Recognition of a helical surface on a NIPSNAP family protein by an antibody Fv

The surface covered by this antibody fragment, on a NIPSNAP family protein from Bowmanella denitrificans, consisted of two helical stretches and a short loop. All structures and effects described here came from computation, and none was confirmed by experiment.

Target: MTITCFIRYRLDPAKLDSFRLYAQNWAQIIPACGGQLVGYFLPYEGCNVEGFGLISFASLAEYEAYRQRLKQDPAAKQNFKFAQQEGFILAEYRTFLEAEAQSYLSLVSAGQANDCRHL

Starting Fv: VH: EVQLVESGPSLVKPSQTLSLTCSVTGDSITSGYWNWIRKFPGNKLEFMGYINPFGYTYYKPSLKSRISITRDTSKNQYFLQLNSVTAEDTATYYCARTAIDLIGTVTITSYWGQGTSVTVSS VL: DIQMTQTTSSLSASLGDGITISCRASQDIDDFLNWYQQKPDGTVKLLIYYADNLQSGVPSRFSGSGSGTDYSLTISNLEQEDIATYFCQQFYTALRTFGGGTKLEIK

Computed backbone of the complex, before any changes:
């Protein structure tokens, strides 16, 4: 069973470059702390104030262990402080979702997807 | 290797604007945080402000009404302007780089200029 | 503003001694603290970052310790080159603040 932590960020639209750096830092830190990072997603078209982070775990127990590792990890503490000091995150909302197994695609297999020319 | 060199006048009259330049070699000024720090007579250090990789600035609140930090990325330089100076602004002024490490190690100030002495007097 | 206090403004010690320099923050800064060395010629060098991490190229006789509000820099086996003023600096807030400095002299 895959549980996905779905994080929605309300962002300062003048500081999206800072949020991009924040997300890049998480790409290194989250896997090192035991989270399966699905991805970070920045505003592109339409709404310019929402970003997302999706991190998957095998269970809520593994999520709690991951949180404890984050609290002690120097790089994670610094990335949180960077966000606090620069002020690009205005609000943060978390929802824990069950990943539907047949629709959940691994990024590792994305380059091996079948050709869609027969559509 | 990153090197920072401060330049500007060594004497400024009261009420005038102090203008300093930091010339950077060995890295782009879009790659980190670029600070201004000053040392007063009596050896007290004061952080004045920074410009971040994206051109956003932060200023010490007590200086905010009279400080400006800007950059020219084509010349790889950044600048301090301090308006309405008094004798209390007499100090050695340093430019300094704070690195941001991709693995999340942020805010390490590892490169400082030599400093430039500025006296404010008539 | 977070005030950083170094209560000892100067120290005298002999070559080969060990010394400890104290720094206190006006609030918990969660190890967001650096130590700098300023030589008599004015050059500034980072020694210790994030309370207890030794900067690359700094001799292992330098060490940092502490937590919360109370931090220390220890220099063992003092050498002539260690004559300098030592500053703590917090980076817990965007407004960085420095301690008043501790000048080290060798007898």
């Amino acid at each position: 069973m895959t549980i996905t932590c779905f994080i929605r960020y309300r962002l300062d639209p003048a500081k999206l470059d800072s949020f991009r750096l924040y997300a890049q830092n998480w790409a290194q830190i989250i896997p090192a702390c035991g989270g399966q990072l699905v991805g970070y997603f920045l505003p592109y078209e339409g709404c310019n104030v929402e970003g997302f982070g999706l991190i998957s775990f095998a269970s809520l127990a593994e999520y709690e262990a991951y949180r404890q590792r984050l609290k002690q990890d120097p790089a994670a503490k610094q990335n949180f402080k960077f966000a606090q000091q620069e002020g690009f995150i205005l609000a943060e909302y978390r929802t824990f979702l069950e990943a539907e197994a047949q629709s959940y695609l691994s990024l590792v297999s994305a380059g091996q997807a079948n050709d869609c020319r027969h559509l | 290797e990153v090197q920072l060199v401060e330049s500007g006048p060594s004497l400024v009259k009261p009420s005038q604007t102090l203008s300093l330049t930091c010339s950077v070699t060995g890295d782009s000024i879009t790659s980190g945080y670029w600070n201004w720090i000053r040392k007063f007579p009596g050896n007290k250090l004061e952080f004045m402000g920074y410009i971040n990789p994206f051109g956003y600035t932060y200023y010490k609140p007590s200086l905010k009404s009279r400080i400006s930090i800007t950059r020219d990325t084509s010349k790889n330089q950044y600048f301090l302007q301090l308006n309405s100076v008094t004798a209390e602004d007499t100090a050695t002024y340093y430019c300094a780089r704070t690195a941001i490490d991709l693995i999340g190690t942020v805010t390490i100030t590892s490169y400082w200029g030599q400093g430039t002495s500025v006296t404010v007097s008539s | 503003d977070i005030q950083m206090t170094q209560t000892t403004s100067s120290l005298s010690a002999s070559l080969g001694d060990g010394i400890t320099i104290s720094c206190r923050a006006s609030q918990d800064i969660d190890d967001f603290l650096n130590w700098y060395q300023q030589k008599p010629d004015g050059t500034v060098k980072l020694l210790i970052y994030y309370a207890d991490n030794l900067q690359s190229g700094v001799p292992s006789r330098f060490s940092g310790s502490g937590s919360g509000t109370d931090y220390s820099l220890t220099i063992s086996n003092l050498e002539q080159e260690d004559i300098a003023t030592y500053f703590c600096q917090q980076f817990y807030t965007a407004l960085r603040t420095f301690g008043g400095g501790t000048k080290l002299e060798i007898k």

Residues are numbered sequentially along each chain, with H: marking the heavy chain, L: the light chain and no prefix the target. Initially, the heavy chain reached Ala14 through Leu21, Gln78 and Glu86, while the light chain lay along Pro74 through Gln85. Each mutant was compared with the reference, the best design up to that point.

Lysine in place of L:Phe32, with tryptophan in place of L:Phe91, weakened the predicted interaction. L:Phe32 had rested against Lys77, Gln78 and Lys81, and the L:Phe91 backbone had hydrogen-bonded to Gln85. The mutant could not be placed reliably, though a positive charge between lysines was plausibly unfavorable.

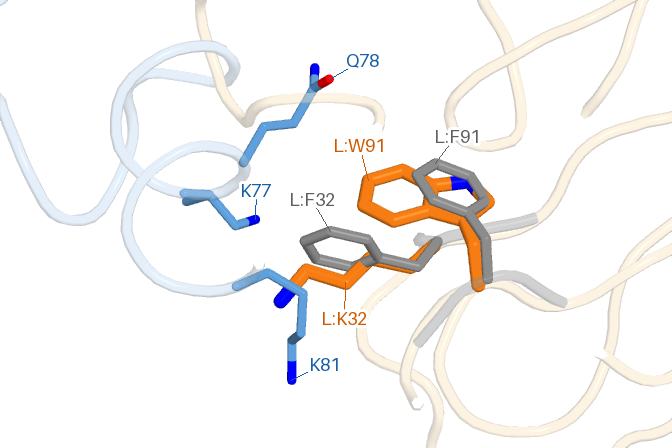
L:Phe32 to lysine and L:Phe91 to tryptophan, overlaid on the reference pose near Lys77, Gln78 and Lys81, with old side chains gray, new ones orange and target residues blue. Dashes in these pictures mark polar contacts in a single prediction; some don't hold up in repeat predictions, and the text doesn't count them.

Aspartate in place of H:Gly104, with tyrosine in place of L:Phe32, reduced modelled binding. The glycine had only grazed Ala75, and tyrosine retained the ring that had lain against Lys77, Gln78 and Lys81. No dependable complex emerged to explain the loss.

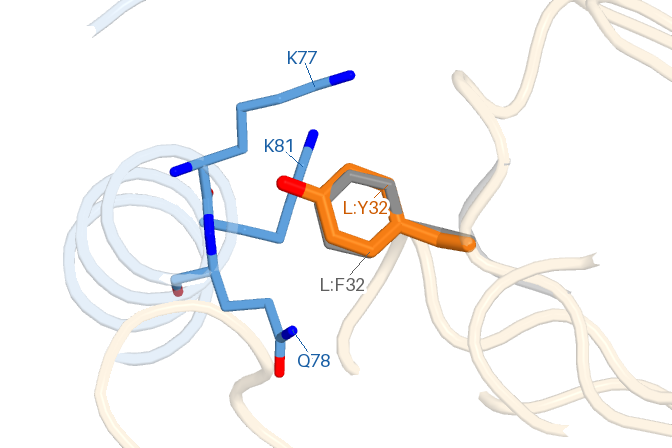
L:Phe32 to tyrosine, overlaid on the reference pose beside Lys77, Gln78 and Lys81.

Histidine in place of H:Tyr33 and asparagine in place of H:Phe54 made a worse predicted binder. The tyrosine had packed against and hydrogen-bonded to Glu86, while the phenylalanine had covered Asp17 and Ser18. The smaller replacements may have fallen short, but their placement was uncertain.

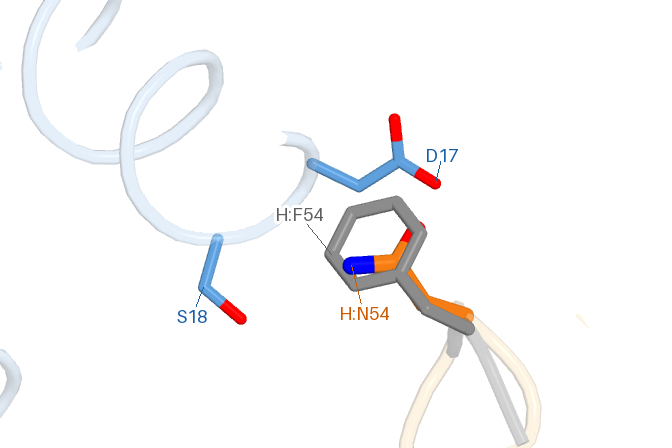
H:Phe54 to asparagine, overlaid on the reference pose beside Asp17 and Ser18.

Introducing valine in place of H:Leu102 and proline in place of L:Thr93 brought a decline in computed binding. The leucine had brushed Asn25 and Gln28, and the threonine Gln85. Such faint contacts did not explain the result, and the mutant's pose was unresolved.

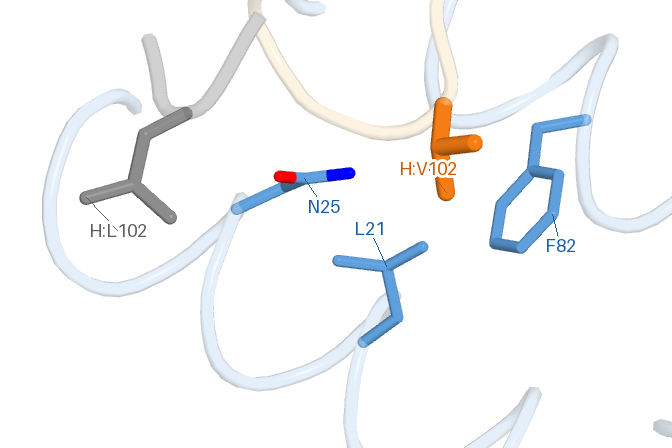
H:Leu102 to valine, overlaid on the reference pose near Leu21, Asn25 and Phe82.

When isoleucine was put in place of H:Tyr33 and leucine in place of L:Ala94, predicted binding weakened. No trustworthy pose was found. Isoleucine lacked the hydroxyl that had engaged Glu86, and leucine may have been too bulky where alanine had fitted against Gln85.

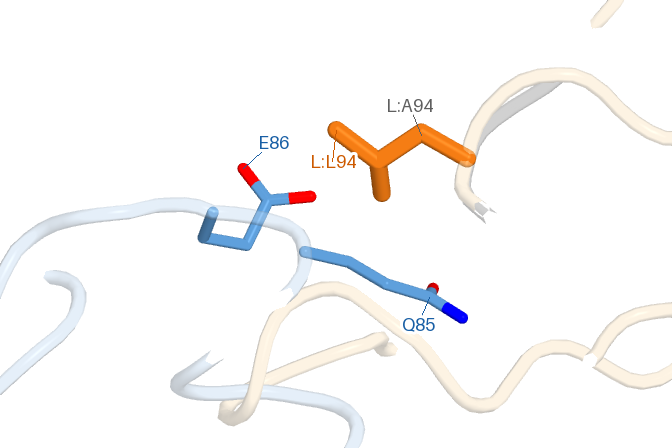
L:Ala94 to leucine, overlaid on the reference pose beside Gln85 and Glu86.

With lysine in place of H:Tyr56 and isoleucine in place of L:Thr93, the mutant ranked below the reference in predicted binding. The tyrosine had hydrogen-bonded to the Ala14 backbone and leaned on Lys15, whereas the threonine had scarcely met Gln85. Repulsion from Lys15 was conceivable, although the new arrangement remained undetermined.

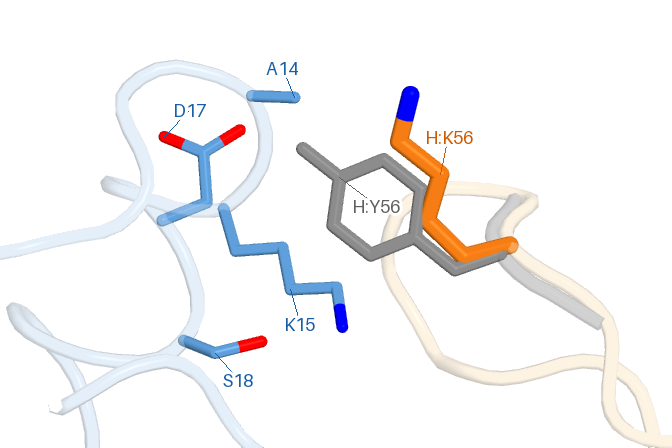
H:Tyr56 to lysine, overlaid on the reference pose near Ala14, Lys15, Asp17 and Ser18.

Asparagine in place of H:Tyr56, with threonine in place of H:Ile103, strengthened the predicted interaction, and this mutant became the reference. Asparagine surrendered the tyrosine's contacts, only skimming Ala14, Lys15 and Ser18. Whereas the isoleucine had hardly reached Ala75, H:Thr103 packed against Leu21 and Phe82 and hydrogen-bonded through its backbone to Asn25. Better seating against this hydrophobic patch may have contributed, but neither mutation was tested alone.

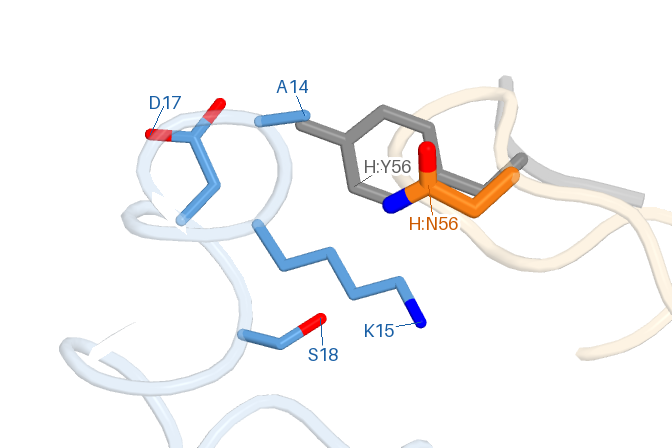
H:Tyr56 to asparagine, near Ala14, Lys15, Asp17 and Ser18.

Proline in place of H:Ile100, with aspartate in place of L:Tyr92, boosted modelled binding, and both were carried forward. The isoleucine had by then only grazed Gln78, and proline made no lasting contact. L:Asp92 kept the backbone hydrogen bond to Gln85 and exchanged packing against Lys81 for a salt bridge, a plausible advantage beside a lysine-bearing helix.

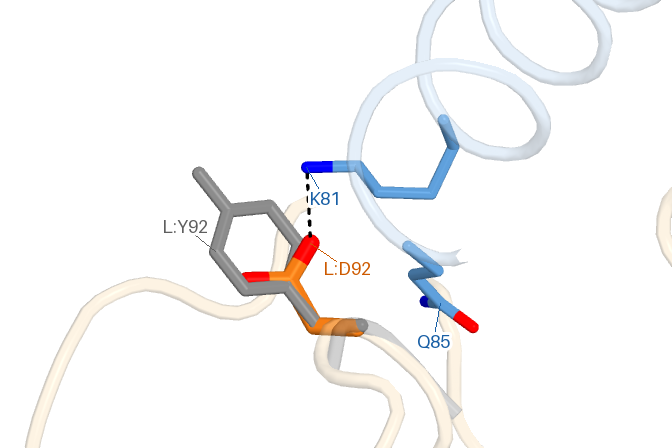
L:Tyr92 to aspartate, beside Lys81 and Gln85.

Asparagine in place of H:Phe54 and glutamine in place of L:Thr93 made a far worse predicted binder. The ring had covered Asp17, Ser18 and now Leu21, while the threonine had been marginal to Gln85. Without a credible pose, the loss could not be assigned to either mutation.

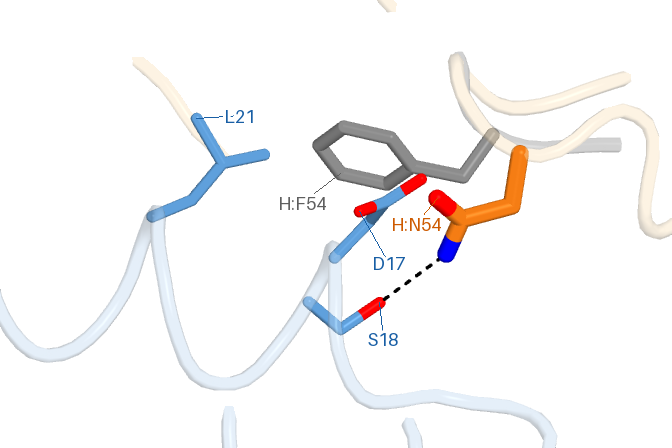
H:Phe54 to asparagine, near Asp17, Ser18 and Leu21.

Introducing isoleucine in place of H:Pro100 and lysine in place of H:Gly104 improved computed binding, giving a new reference. The restored isoleucine packed against Gln78, which proline had not. The glycine had brushed Asn25 and Gln78, but lysine found no stable partner. As the pose shifted, H:Leu102 left Phe82 for Asn25, Ala75 and Gln78, and L:Tyr50 lost a hydrogen bond to Gln78. The gain may have reflected this repacking around Gln78.

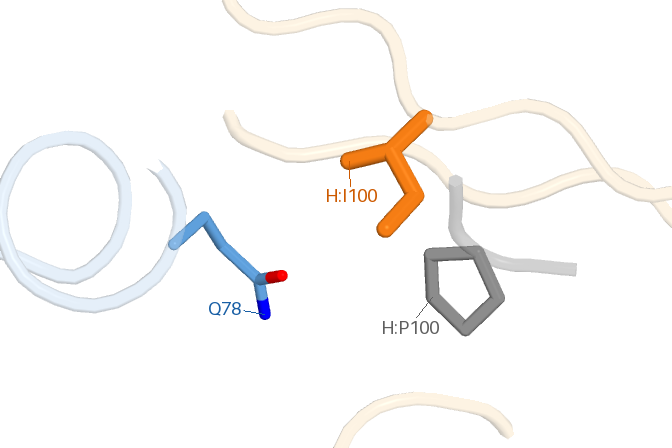
H:Pro100 to isoleucine beside Gln78, with the earlier binder overlaid on the new pose.

When glycine was put in place of H:Phe54 and serine in place of H:Ala99, predicted binding stayed about the same, and the reference was retained. Glycine scarcely reached Asp17, Ser18 and Leu21, and neither residue at H:99 engaged the target. H:Tyr33 released Glu86 and H:Val106 released Gln78. Possibly in compensation, H:Asn52 hydrogen-bonded to Ser18 and packed against Glu86, while H:Asn56 hydrogen-bonded to the Ala14 backbone.

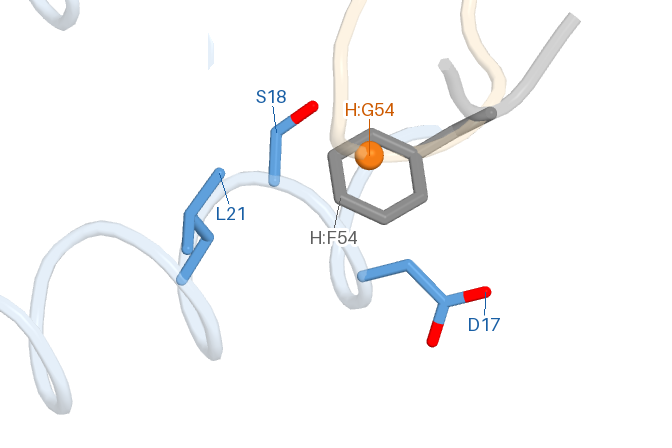
H:Phe54 to glycine, near Asp17, Ser18 and Leu21.

With glycine in place of H:Phe54 and asparagine in place of H:Asp101, the mutant ranked far below the reference in predicted binding. Its pose was unreliable. Since the same glycine had been tolerated alongside H:Ser99, either that serine had compensated or H:Asp101, which had no persistent target contact, mattered indirectly, perhaps by shaping its loop.

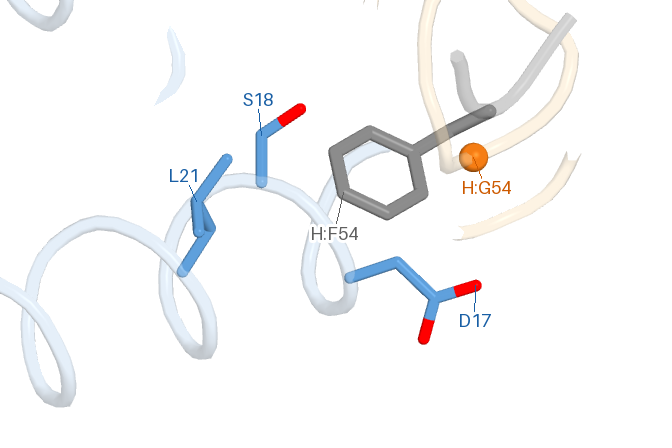
H:Phe54 to glycine in the H:Asn101 mutant, near Asp17, Ser18 and Leu21.

Asparagine in place of both H:Tyr50 and L:Asp30 made the predicted interaction much weaker. The tyrosine had packed against and hydrogen-bonded to Glu86, and the aspartate had formed a salt bridge with Lys77. No convincing complex formed, perhaps because the shorter side chain and the missing charge loosened both ends of that helix.

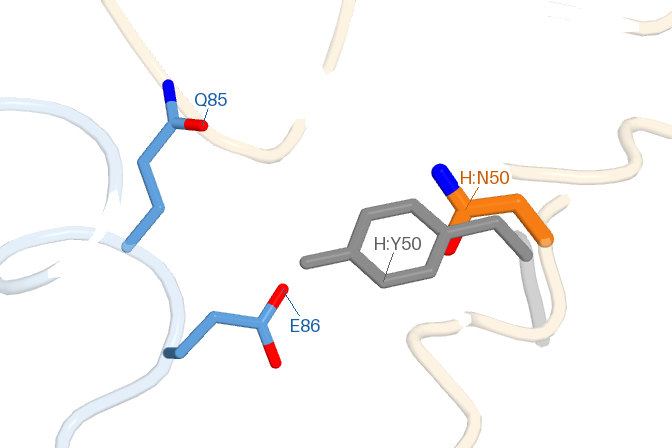
H:Tyr50 to asparagine, near Gln85 and Glu86.

Isoleucine in place of L:Phe91, with glutamate in place of L:Asp92, sharply reduced modelled binding. Both backbones still bonded to Gln85, and glutamate preserved the Lys81 salt bridge while adding packing, so local contacts did not explain the loss. Elsewhere, L:Phe32 lost Gln78, and H:Leu102 moved from Asn25 and Ala75 to Leu21 and Phe82, suggesting a disturbed fit.

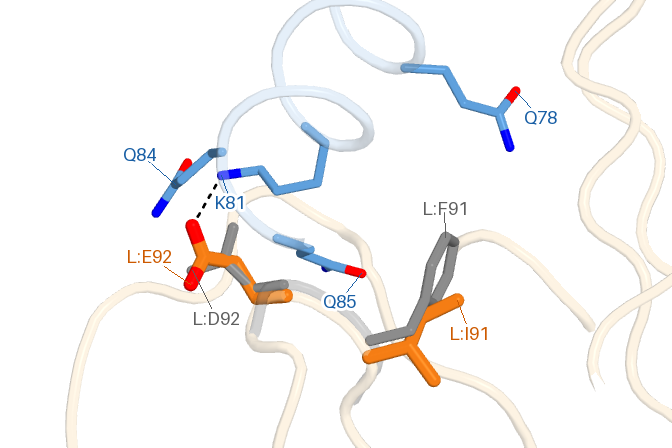
L:Asp92 to glutamate and L:Phe91 to isoleucine, near Gln78, Lys81, Gln84 and Gln85.

Arginine in place of H:Asn56 and glutamine in place of L:Arg96 made a far worse predicted binder. Where asparagine had been peripheral, H:Arg56 gained a salt bridge to Asp17 and a hydrogen bond to Ser18. However, L:Gln96 lost the arginine's hydrogen bond to Gln85. The pose shifted, H:Tyr50 left Glu86 and H:Tyr33 stopped packing against it, although the L:Asp92 backbone gained a bond to Lys81. The losses at Gln85 and Glu86 apparently outweighed the gains.

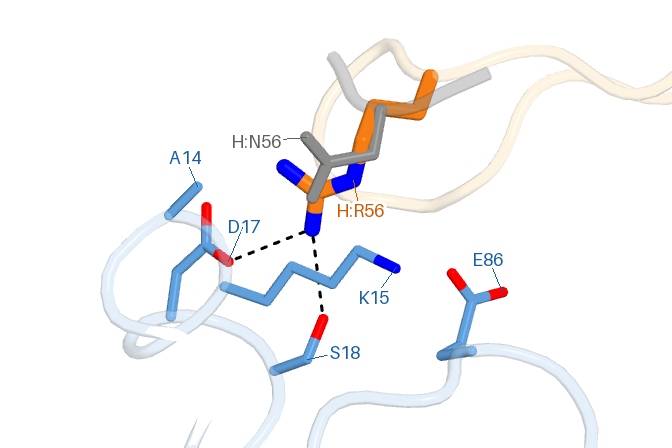
H:Asn56 to arginine, with Ala14, Lys15, Asp17, Ser18 and Glu86.

Introducing alanine in place of H:Val106 and glutamate in place of L:Gln55 brought a decline in computed binding. Valine had packed against Pro74, Ala75 and Gln78, whereas alanine merely grazed Gln78. H:Ile100 also lost Gln78, and H:Leu102 lost Ala75. Neither residue at L:55 held the target, so thinner nonpolar packing was the likelier cause.

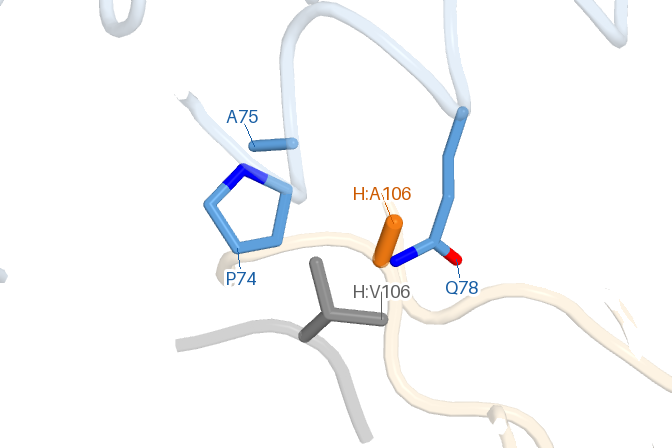
H:Val106 to alanine, beside Pro74, Ala75 and Gln78.

When phenylalanine was put in place of H:Tyr50 and asparagine in place of L:Asp30, predicted binding weakened greatly. Without the hydroxyl, the ring lost its hydrogen bond and most of its contact with Glu86, and the neutral asparagine abandoned Lys77. A new bond from the L:Asp92 backbone to Lys81 evidently did not compensate. Both H:Tyr50 mutants carried L:Asn30, leaving the two positions' contributions unseparated.

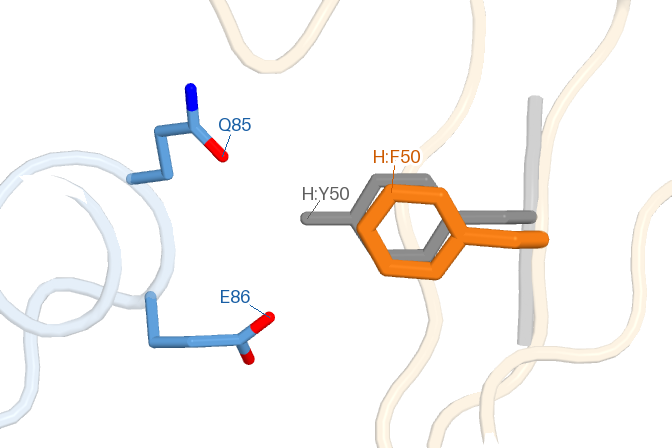
H:Tyr50 to phenylalanine, near Gln85 and Glu86.

The best design carried H:Asn56, H:Thr103, H:Lys104 and L:Asp92, with H:Ile100 restored. Its interface was modelled with confidence, and its predicted binding was far better than at the start.

Final Fv: VH: EVQLVESGPSLVKPSQTLSLTCSVTGDSITSGYWNWIRKFPGNKLEFMGYINPFGNTYYKPSLKSRISITRDTSKNQYFLQLNSVTAEDTATYYCARTAIDLTKTVTITSYWGQGTSVTVSS VL: DIQMTQTTSSLSASLGDGITISCRASQDIDDFLNWYQQKPDGTVKLLIYYADNLQSGVPSRFSGSGSGTDYSLTISNLEQEDIATYFCQQFDTALRTFGGGTKLEIK

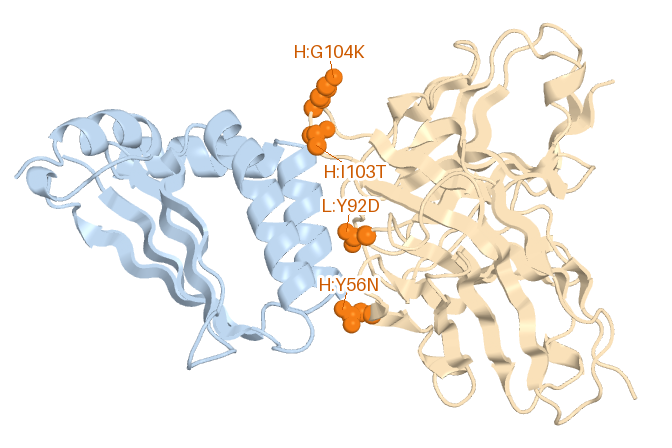
The final complex, with the target pale blue, the binder pale orange and side chains differing from the start as orange spheres.

Although mutations were tested only in pairs, the predictions favored a consistent treatment of the helix from Pro74 to Glu86. They favored aspartates at L:30 and L:92 opposite Lys77 and Lys81, with L:Phe32 lying against both lysines. Glu86 was best met by hydrogen-bond donors, namely H:Tyr33, H:Tyr50 and H:Asn52, and Gln85 by L:Arg96 and the backbone of L:91 and L:92. Around Pro74, Ala75 and Gln78, the models favored nonpolar packing from H:Ile100, H:Leu102, H:Val106 and L:Tyr50. H:Phe54 covered the other helix, although it was dispensable in one setting. The predictions argued against removing the tyrosine hydroxyls or acidic charges, shrinking H:Val106, and gaining peripheral contacts at the expense of Gln85 and Glu86.